Researcher: What surface does this antibody Fv cover on its target, a bacterial DUF192 domain-containing protein?

The target sequence is: MLPTVKLGDQEVKLEVASSSEEIEHGLMYRTSMPETQGMVFLFHPHRPVAFWMYHTLISLDMLFVRDGKIVKICKQVPPCKSEDTSKCPTYPAESTIDVSEVIEVNGGYCDRHGVKEGDSVQFDFPSK

The starting antibody is: VH: EVQLQESGAELVRPGTSVKMSCKAAGYSFRDLIFGWVKQRPGHGLEWIGDIDLFLGTINYNEKFKGKATLTADTSSSTAYMQLSSLTSEDSALYYCARILVGRQSLRMYWGQGTLVTVSA VL: DIVMTQSPASLSASVGETVTITCRASENINNILTWYQQKQGKSPQLLVYNANFLEEGVPSRFSGSGSGTQFSLKINSLQPEDFGSYYCQHFKKKPYTFGTGTKLEIK

The two are predicted to dock like this:
Amino acid sequence: MLPTVKLGDQEVKLEVASSSEEIEHGLMYRTSMPETQGMVFLFHPHRPVAFWMYHTLISLDMLFVRDGKIVKICKQVPPCKSEDTSKCPTYPAESTIDVSEVIEVNGGYCDRHGVKEGDSVQFDFPSK
Amino acid sequence: EVQLQESGAELVRPGTSVKMSCKAAGYSFRDLIFGWVKQRPGHGLEWIGDIDLFLGTINYNEKFKGKATLTADTSSSTAYMQLSSLTSEDSALYYCARILVGRQSLRMYWGQGTLVTVSA
Amino acid sequence: DIVMTQSPASLSASVGETVTITCRASENINNILTWYQQKQGKSPQLLVYNANFLEEGVPSRFSGSGSGTQFSLKINSLQPEDFGSYYCQHFKKKPYTFGTGTKLEIK
Repeated sequence: MLPTVKLGDQEVKLEVASSSEEIEHGLMYRTSMPETQGMVFLFHPHRPVAFWMYHTLISLDMLFVRDGKIVKICKQVPPCKSEDTSKCPTYPAESTIDVSEVIEVNGGYCDRHGVKEGDSVQFDFPSK
Repeated sequence: EVQLQESGAELVRPGTSVKMSCKAAGYSFRDLIFGWVKQRPGHGLEWIGDIDLFLGTINYNEKFKGKATLTADTSSSTAYMQLSSLTSEDSALYYCARILVGRQSLRMYWGQGTLVTVSA
Repeated sequence: DIVMTQSPASLSASVGETVTITCRASENINNILTWYQQKQGKSPQLLVYNANFLEEGVPSRFSGSGSGTQFSLKINSLQPEDFGSYYCQHFKKKPYTFGTGTKLEIK
């Protein structure tokens, strides 16, 4: 049973990436994802992160979360298919950001559903 | 876990070519990136280049253009490096490495190395 | 090309000591810095990636830090198996160059 989070006007089911292998794999190689599905990356304890789109094939919104709040949104982040990895931007731009979670959803989700920086998030992890 | 098996040591003459292999196990070969590294005493570790089988791209360090040729054979799950026009400067330990692409990083895992000795 | 410089080039220490090895990049590489350990006669082994992520199975006495152009690898309470050579490498842009190396020897 996947955890959920309300993001704007929709409940989103989240695949969970918590191990180092799951976090680094993320949503790479996916060719599509349902509108109300995404992934949560867990960084417990919190740490500085930066993501890129090398080998990621779908456009994503990246939501950087700290202390139950969205502190940064990178919207409509495009795939990077460059053969020169130095041309793949990292997100956030030119820096890292200290987060407890990162949420990824389809690119444009935040604009379609009214998700903004500063919004609170509460994950509904299923009990065992 | 990444497991690579490189071909065995080579003793070759100057002016010839050598082709070494690197067989990957336990992964989909088409999603792999292979890097190649030269190690000599006094020169440390030198990046030769990489072949990205997912994107279908090959990149060489400028220092090795014309010296090294990188190829791969998906039917045998094997990456290759050929060194041409060998000189004594090419005597070295050559590593293949599997490069794991991640959402934040590239992580590199090394084979055991192939020793090439160029001797008249 | 990005030039990676390590210091010290060699270091003698006793079991139980804490040591720090540094790596300097000639230009900003963000946090895209990797540390390897190479024991005599063996291939390099990944210790730390992205400056401070510890590879699975690496003892917690190893830790990495830094960003931009200045990076450190710290080894707390040295064990006999920690002696060998240490290299940094960046993955910011090609070619993915290596540091000059640090040899850690038992005193």

Modeller: It covers mostly loops, where aromatic side chains lie among acidic ones. The structures and binding effects described here are all predicted, not measured. Numbering is sequential along each chain, and residues without a heavy-chain or light-chain label belong to the target.

Researcher: What does heavy-chain D31Y do in CDR-H1?

Modeller: It is predicted to boost binding and becomes the current lead. The aspartate has no stable partner, whereas the tyrosine rests against target Y29, probably burying some aromatic surface.

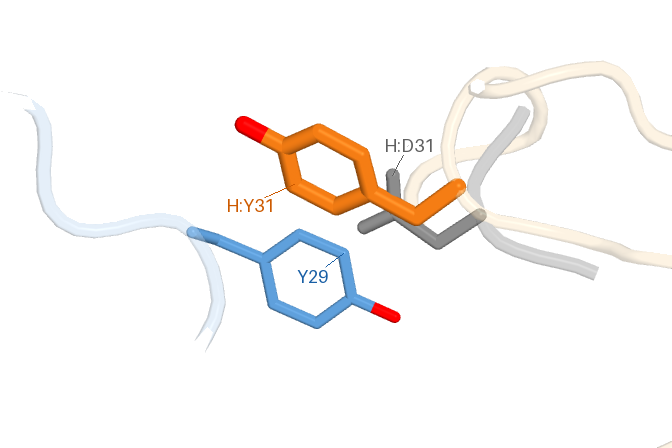
Heavy-chain D31Y is shown beside Y29, with the old side chain gray, the new one orange and the target blue. In every panel, a dashed line is a polar contact in that particular model; the text follows the consensus of the predictions, so the two can differ.

Researcher: What about heavy-chain Y31R with heavy-chain F54Y in CDR-H2?

Modeller: This mutant scores below the current lead. The arginine still meets Y29, and the new tyrosine keeps the phenylalanine's contacts with Y29, H55 and L57. Heavy-chain L55 loses H55, but neither mutation can be singled out as the cause.

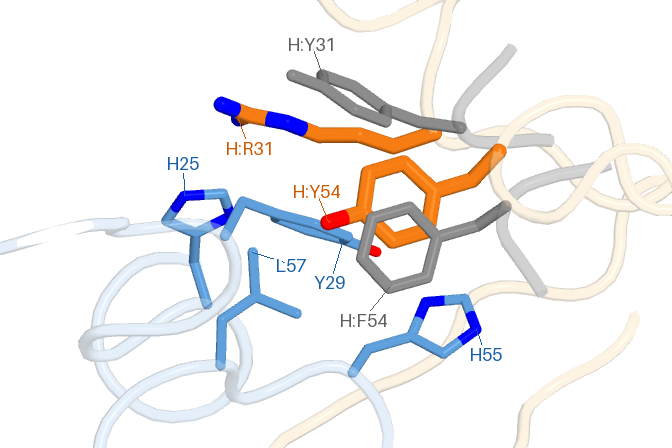
Heavy-chain Y31R and F54Y are shown with target H25, Y29, H55 and L57.

Researcher: And heavy-chain S105D, in CDR-H3?

Modeller: It is expected to reduce affinity. The serine hydrogen-bonds to E24 through both backbone and side chain, while the aspartate merely grazes W52. Heavy-chain R103 also loses its hold on E24, which suggests repulsion between the two acids.

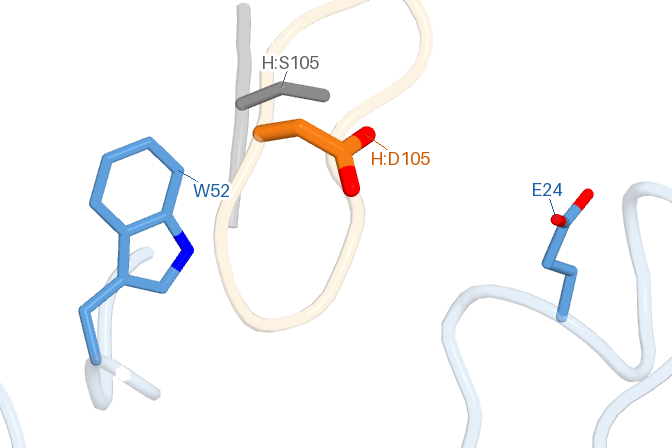
Heavy-chain S105D appears with target E24 and W52.

Researcher: How does heavy-chain G102R fare in the same loop?

Modeller: It is computed to be strongly unfavorable. The arginine keeps the glycine's backbone hydrogen bond to W52 and reaches E24, but heavy-chain R103 and S105 each lose backbone bonding to E24. Its bulk may displace these neighbors.

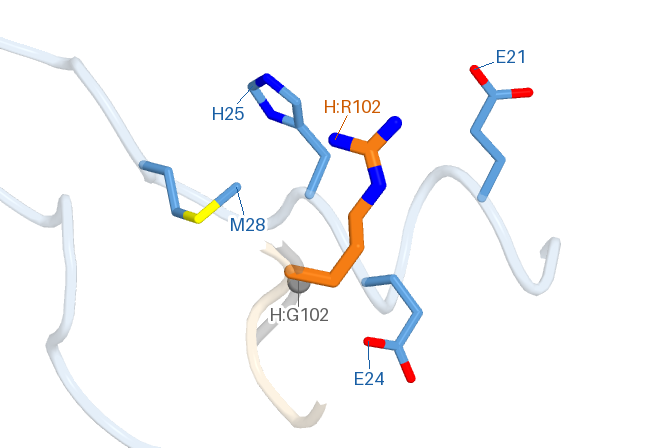
Heavy-chain G102R is drawn with target E21, E24, H25 and M28.

Researcher: What happens with heavy-chain Y31F?

Modeller: Predicted binding is essentially unchanged, so the tyrosine stays. Either ring lies against Y29, implying that the hydroxyl adds little.

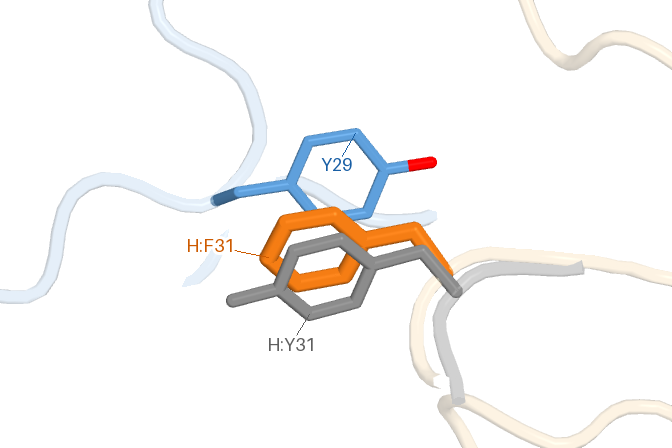
Heavy-chain Y31F appears beside target Y29.

Researcher: And heavy-chain L106V, in CDR-H3?

Modeller: That is predicted to diminish binding. Leucine spans W52 and Y54, while the shorter valine reaches only W52, and heavy-chain V101 trades M28 and H55 for W52. Poorer nonpolar coverage probably outweighs the hydrogen bonds gained elsewhere.

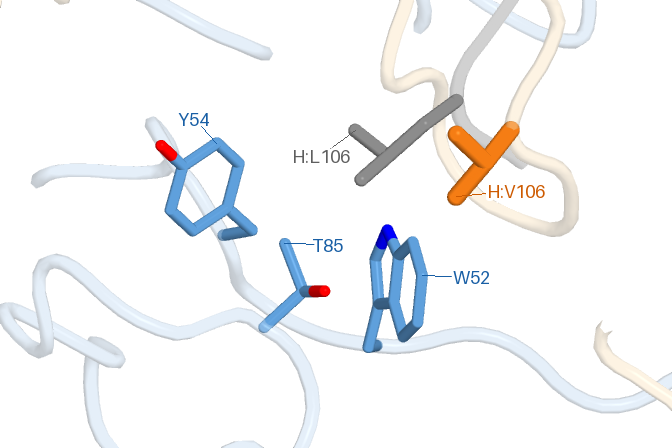
Heavy-chain L106V is shown with target W52, Y54 and T85.

Researcher: What comes of heavy-chain Q104M in CDR-H3 with light-chain N30K in CDR-L1?

Modeller: The pair is expected to enhance affinity, and both enter the current lead. Methionine gives up the glutamine's hydrogen bond to the A50 backbone but extends its packing from A50 and F51 to F43 and V49. The lysine only brushes T90. A better match to that hydrophobic patch is plausible, though no mutant separates the two mutations.

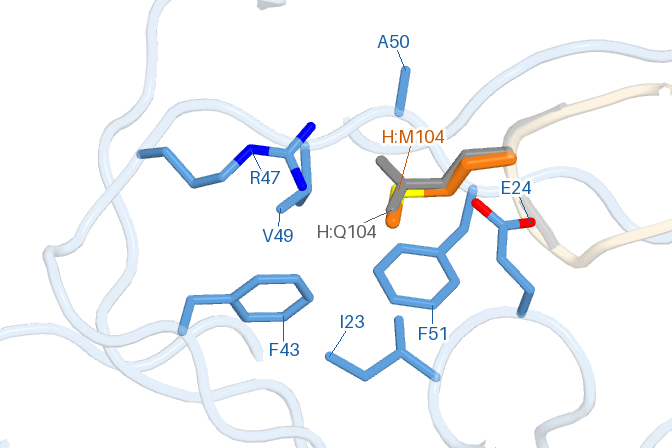
Heavy-chain Q104M is drawn with target residues including F43, V49, A50 and F51.

Researcher: How about heavy-chain L55T in CDR-H2 with heavy-chain R103F in CDR-H3?

Modeller: Together they score far below the current lead. There, the leucine touches Y54 and H55, while the arginine hydrogen-bonds to E24 and W52 and forms a salt bridge with E104. Phenylalanine cannot supply that charge, but the mutant's placement is too uncertain to describe new contacts or divide the blame.

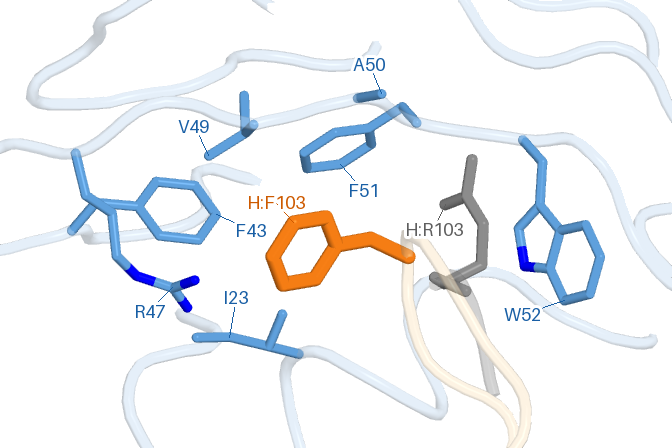
Heavy-chain R103F appears with target residues including F43, F51 and W52.

Researcher: And heavy-chain L55F?

Modeller: It is computed to be favorable and joins the current lead. The ring covers Y29, H55 and L57, where leucine covers Y54 and H55. Heavy-chain Y31 gains H25, and light-chain K30 and I32 gain S86 and T85, respectively. The added packing apparently outweighs the loss of hydrogen bonds from heavy-chain D52 to Y54 and H55.

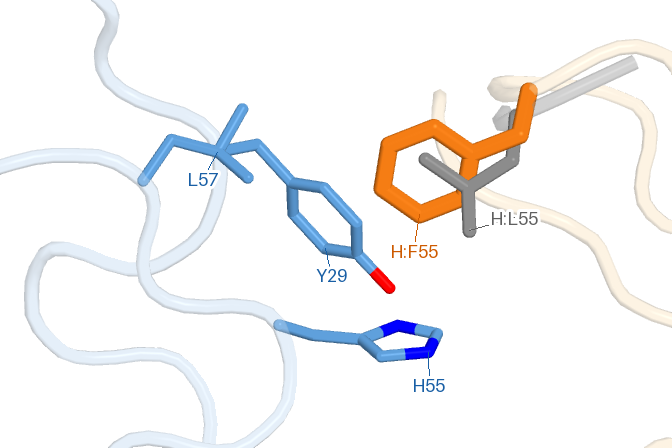
Heavy-chain L55F is shown with target Y29, H55 and L57, with the old binder overlaid on the new pose.

Researcher: What does heavy-chain D52E do in CDR-H2?

Modeller: It scores about level with the current lead and is not kept. Both acids only skim H55, so the extra length finds no new partner.

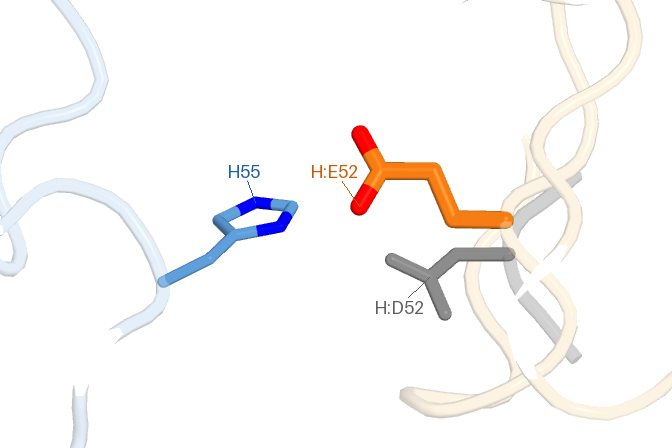
Heavy-chain D52E appears beside target H55.

Researcher: What about heavy-chain S105E?

Modeller: This is expected to reduce affinity sharply. The glutamate loses the serine's bonds to E24 and scarcely reaches W52, while heavy-chain R103 also loses some contact with E24. As with aspartate, like charges probably repel.

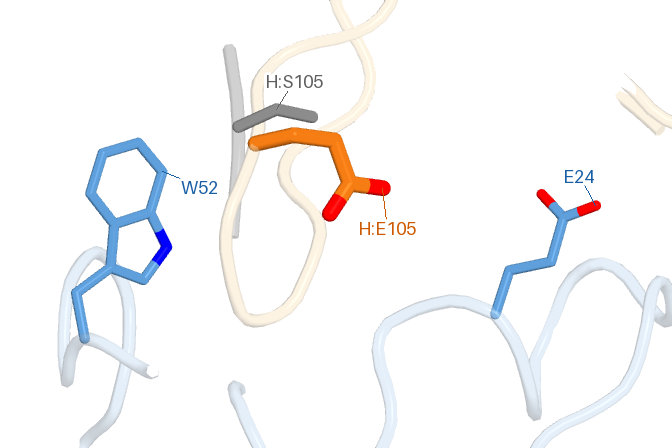
Heavy-chain S105E is drawn with target E24 and W52.

Researcher: And heavy-chain R103K with heavy-chain M104N?

Modeller: The combination is computed to be highly unfavorable. Lysine keeps the E104 salt bridge, but asparagine, though bonded to the A50 backbone, loses the methionine's contacts with F43, V49 and F51. Heavy-chain S105 also lets go of E24. Both mutations may contribute.

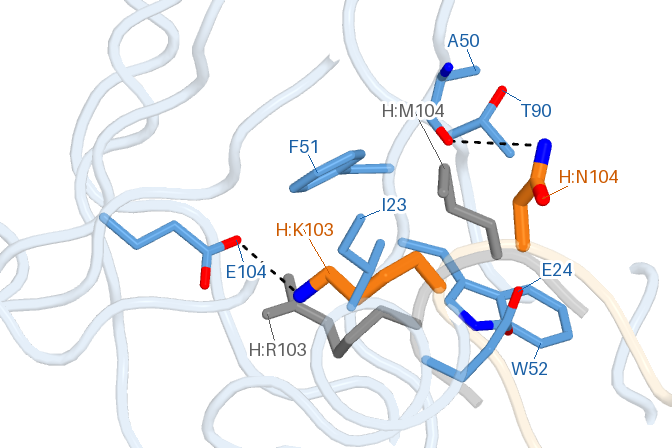
Heavy-chain R103K and M104N appear with target residues including E24, A50, F51 and E104.

Researcher: How do heavy-chain V101I and G102S fare together in CDR-H3?

Modeller: Expected affinity hardly moves, and neither is carried forward. Isoleucine meets Y54 and H55 just as valine does. Serine keeps the backbone bond to W52 and touches E24, perhaps offsetting contacts that heavy-chain R103 loses there.

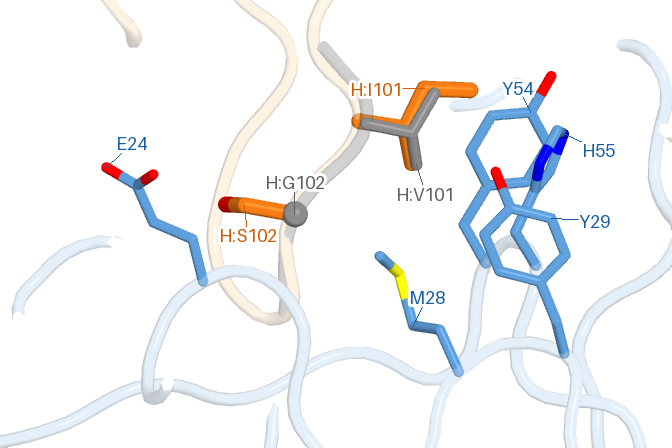
Heavy-chain V101I and G102S are shown with target E24, M28, Y29, Y54 and H55.

Researcher: What happens with heavy-chain Y31M?

Modeller: It is predicted to diminish binding greatly. Tyrosine lies against H25 and Y29, whereas methionine makes no lasting contact. A flexible chain seems a poor substitute for a flat ring here.

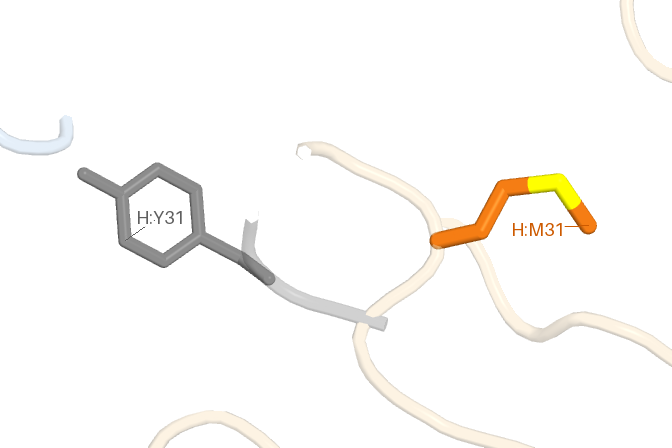
Heavy-chain Y31M is shown with the old binder overlaid on the new pose and no target residue near enough to draw.

Researcher: And heavy-chain S105W with light-chain K92L in CDR-L3?

Modeller: This mutant scores far below the current lead. Tryptophan exchanges the serine's E24 bonds for packing against W52 and T90. Leucine loses the lysine's salt bridge with D84 and backbone bonds to T85, retaining only faint contact with S86. Either loss of polar pairing could be responsible.

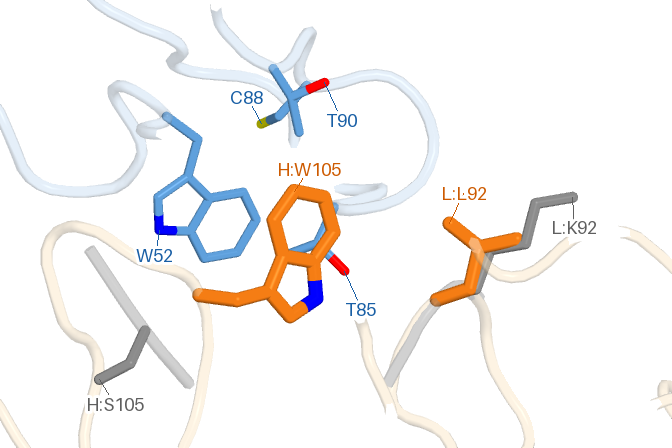
Heavy-chain S105W and light-chain K92L appear with target W52, T85, C88 and T90, with the old binder overlaid on the new pose.

Researcher: What does heavy-chain R103K do alone?

Modeller: It is computed to be unfavorable. Lysine preserves the E104 salt bridge and the bonds to E24 and W52, but loses M28, and heavy-chain S105 loses its backbone bond to E24. Arginine's broad, flat tip may therefore matter beyond its charge.

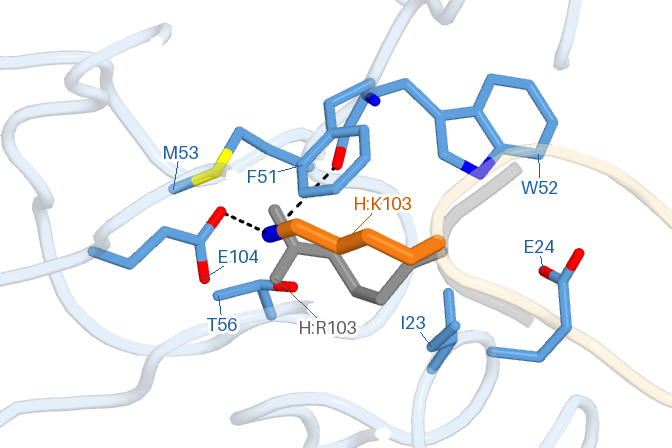
Heavy-chain R103K is drawn with target residues including E24, F51, W52 and E104.

Researcher: Which design comes out best overall?

Modeller: The one carrying heavy-chain D31Y, L55F and Q104M with light-chain N30K. It scores far above the start, and its interface is predicted with confidence.

Its sequence is: VH: EVQLQESGAELVRPGTSVKMSCKAAGYSFRYLIFGWVKQRPGHGLEWIGDIDLFFGTINYNEKFKGKATLTADTSSSTAYMQLSSLTSEDSALYYCARILVGRMSLRMYWGQGTLVTVSA VL: DIVMTQSPASLSASVGETVTITCRASENIKNILTWYQQKQGKSPQLLVYNANFLEEGVPSRFSGSGSGTQFSLKINSLQPEDFGSYYCQHFKKKPYTFGTGTKLEIK

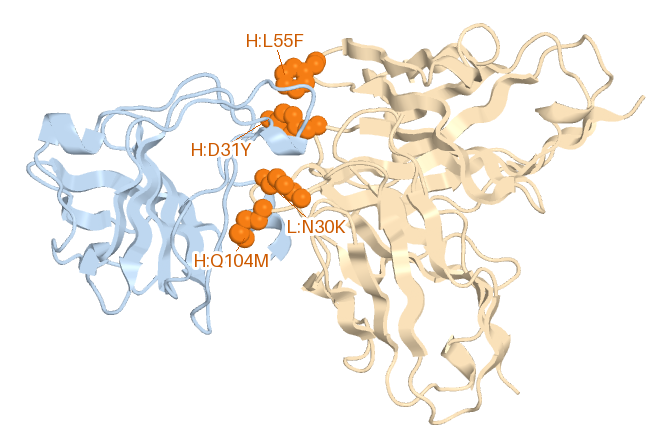
The final complex shows the target in pale blue and the binder in pale orange, with side chains that differ from the start as orange spheres.

Researcher: So what does this target want from a binder?

Modeller: The predictions favor nonpolar packing around a polar core. In that core, heavy-chain R103 pairs with E104 and bonds to E24 and W52, while heavy-chain S105 offers E24 a small, neutral partner. Around it, they favor aromatic rings at heavy-chain 31, 54 and 55 over the Y29 patch, methionine at heavy-chain 104 against F43, V49 and F51, and leucine at heavy-chain 106 beside W52. Heavy-chain V101 covers Y54 and H55, and light-chain K92 supplies a positive charge for D84.

On the heavy chain, they argue against acids at 105, a bulky arginine at 102, a shorter side chain at 106, and giving up either the ring at 31 or the arginine at 103.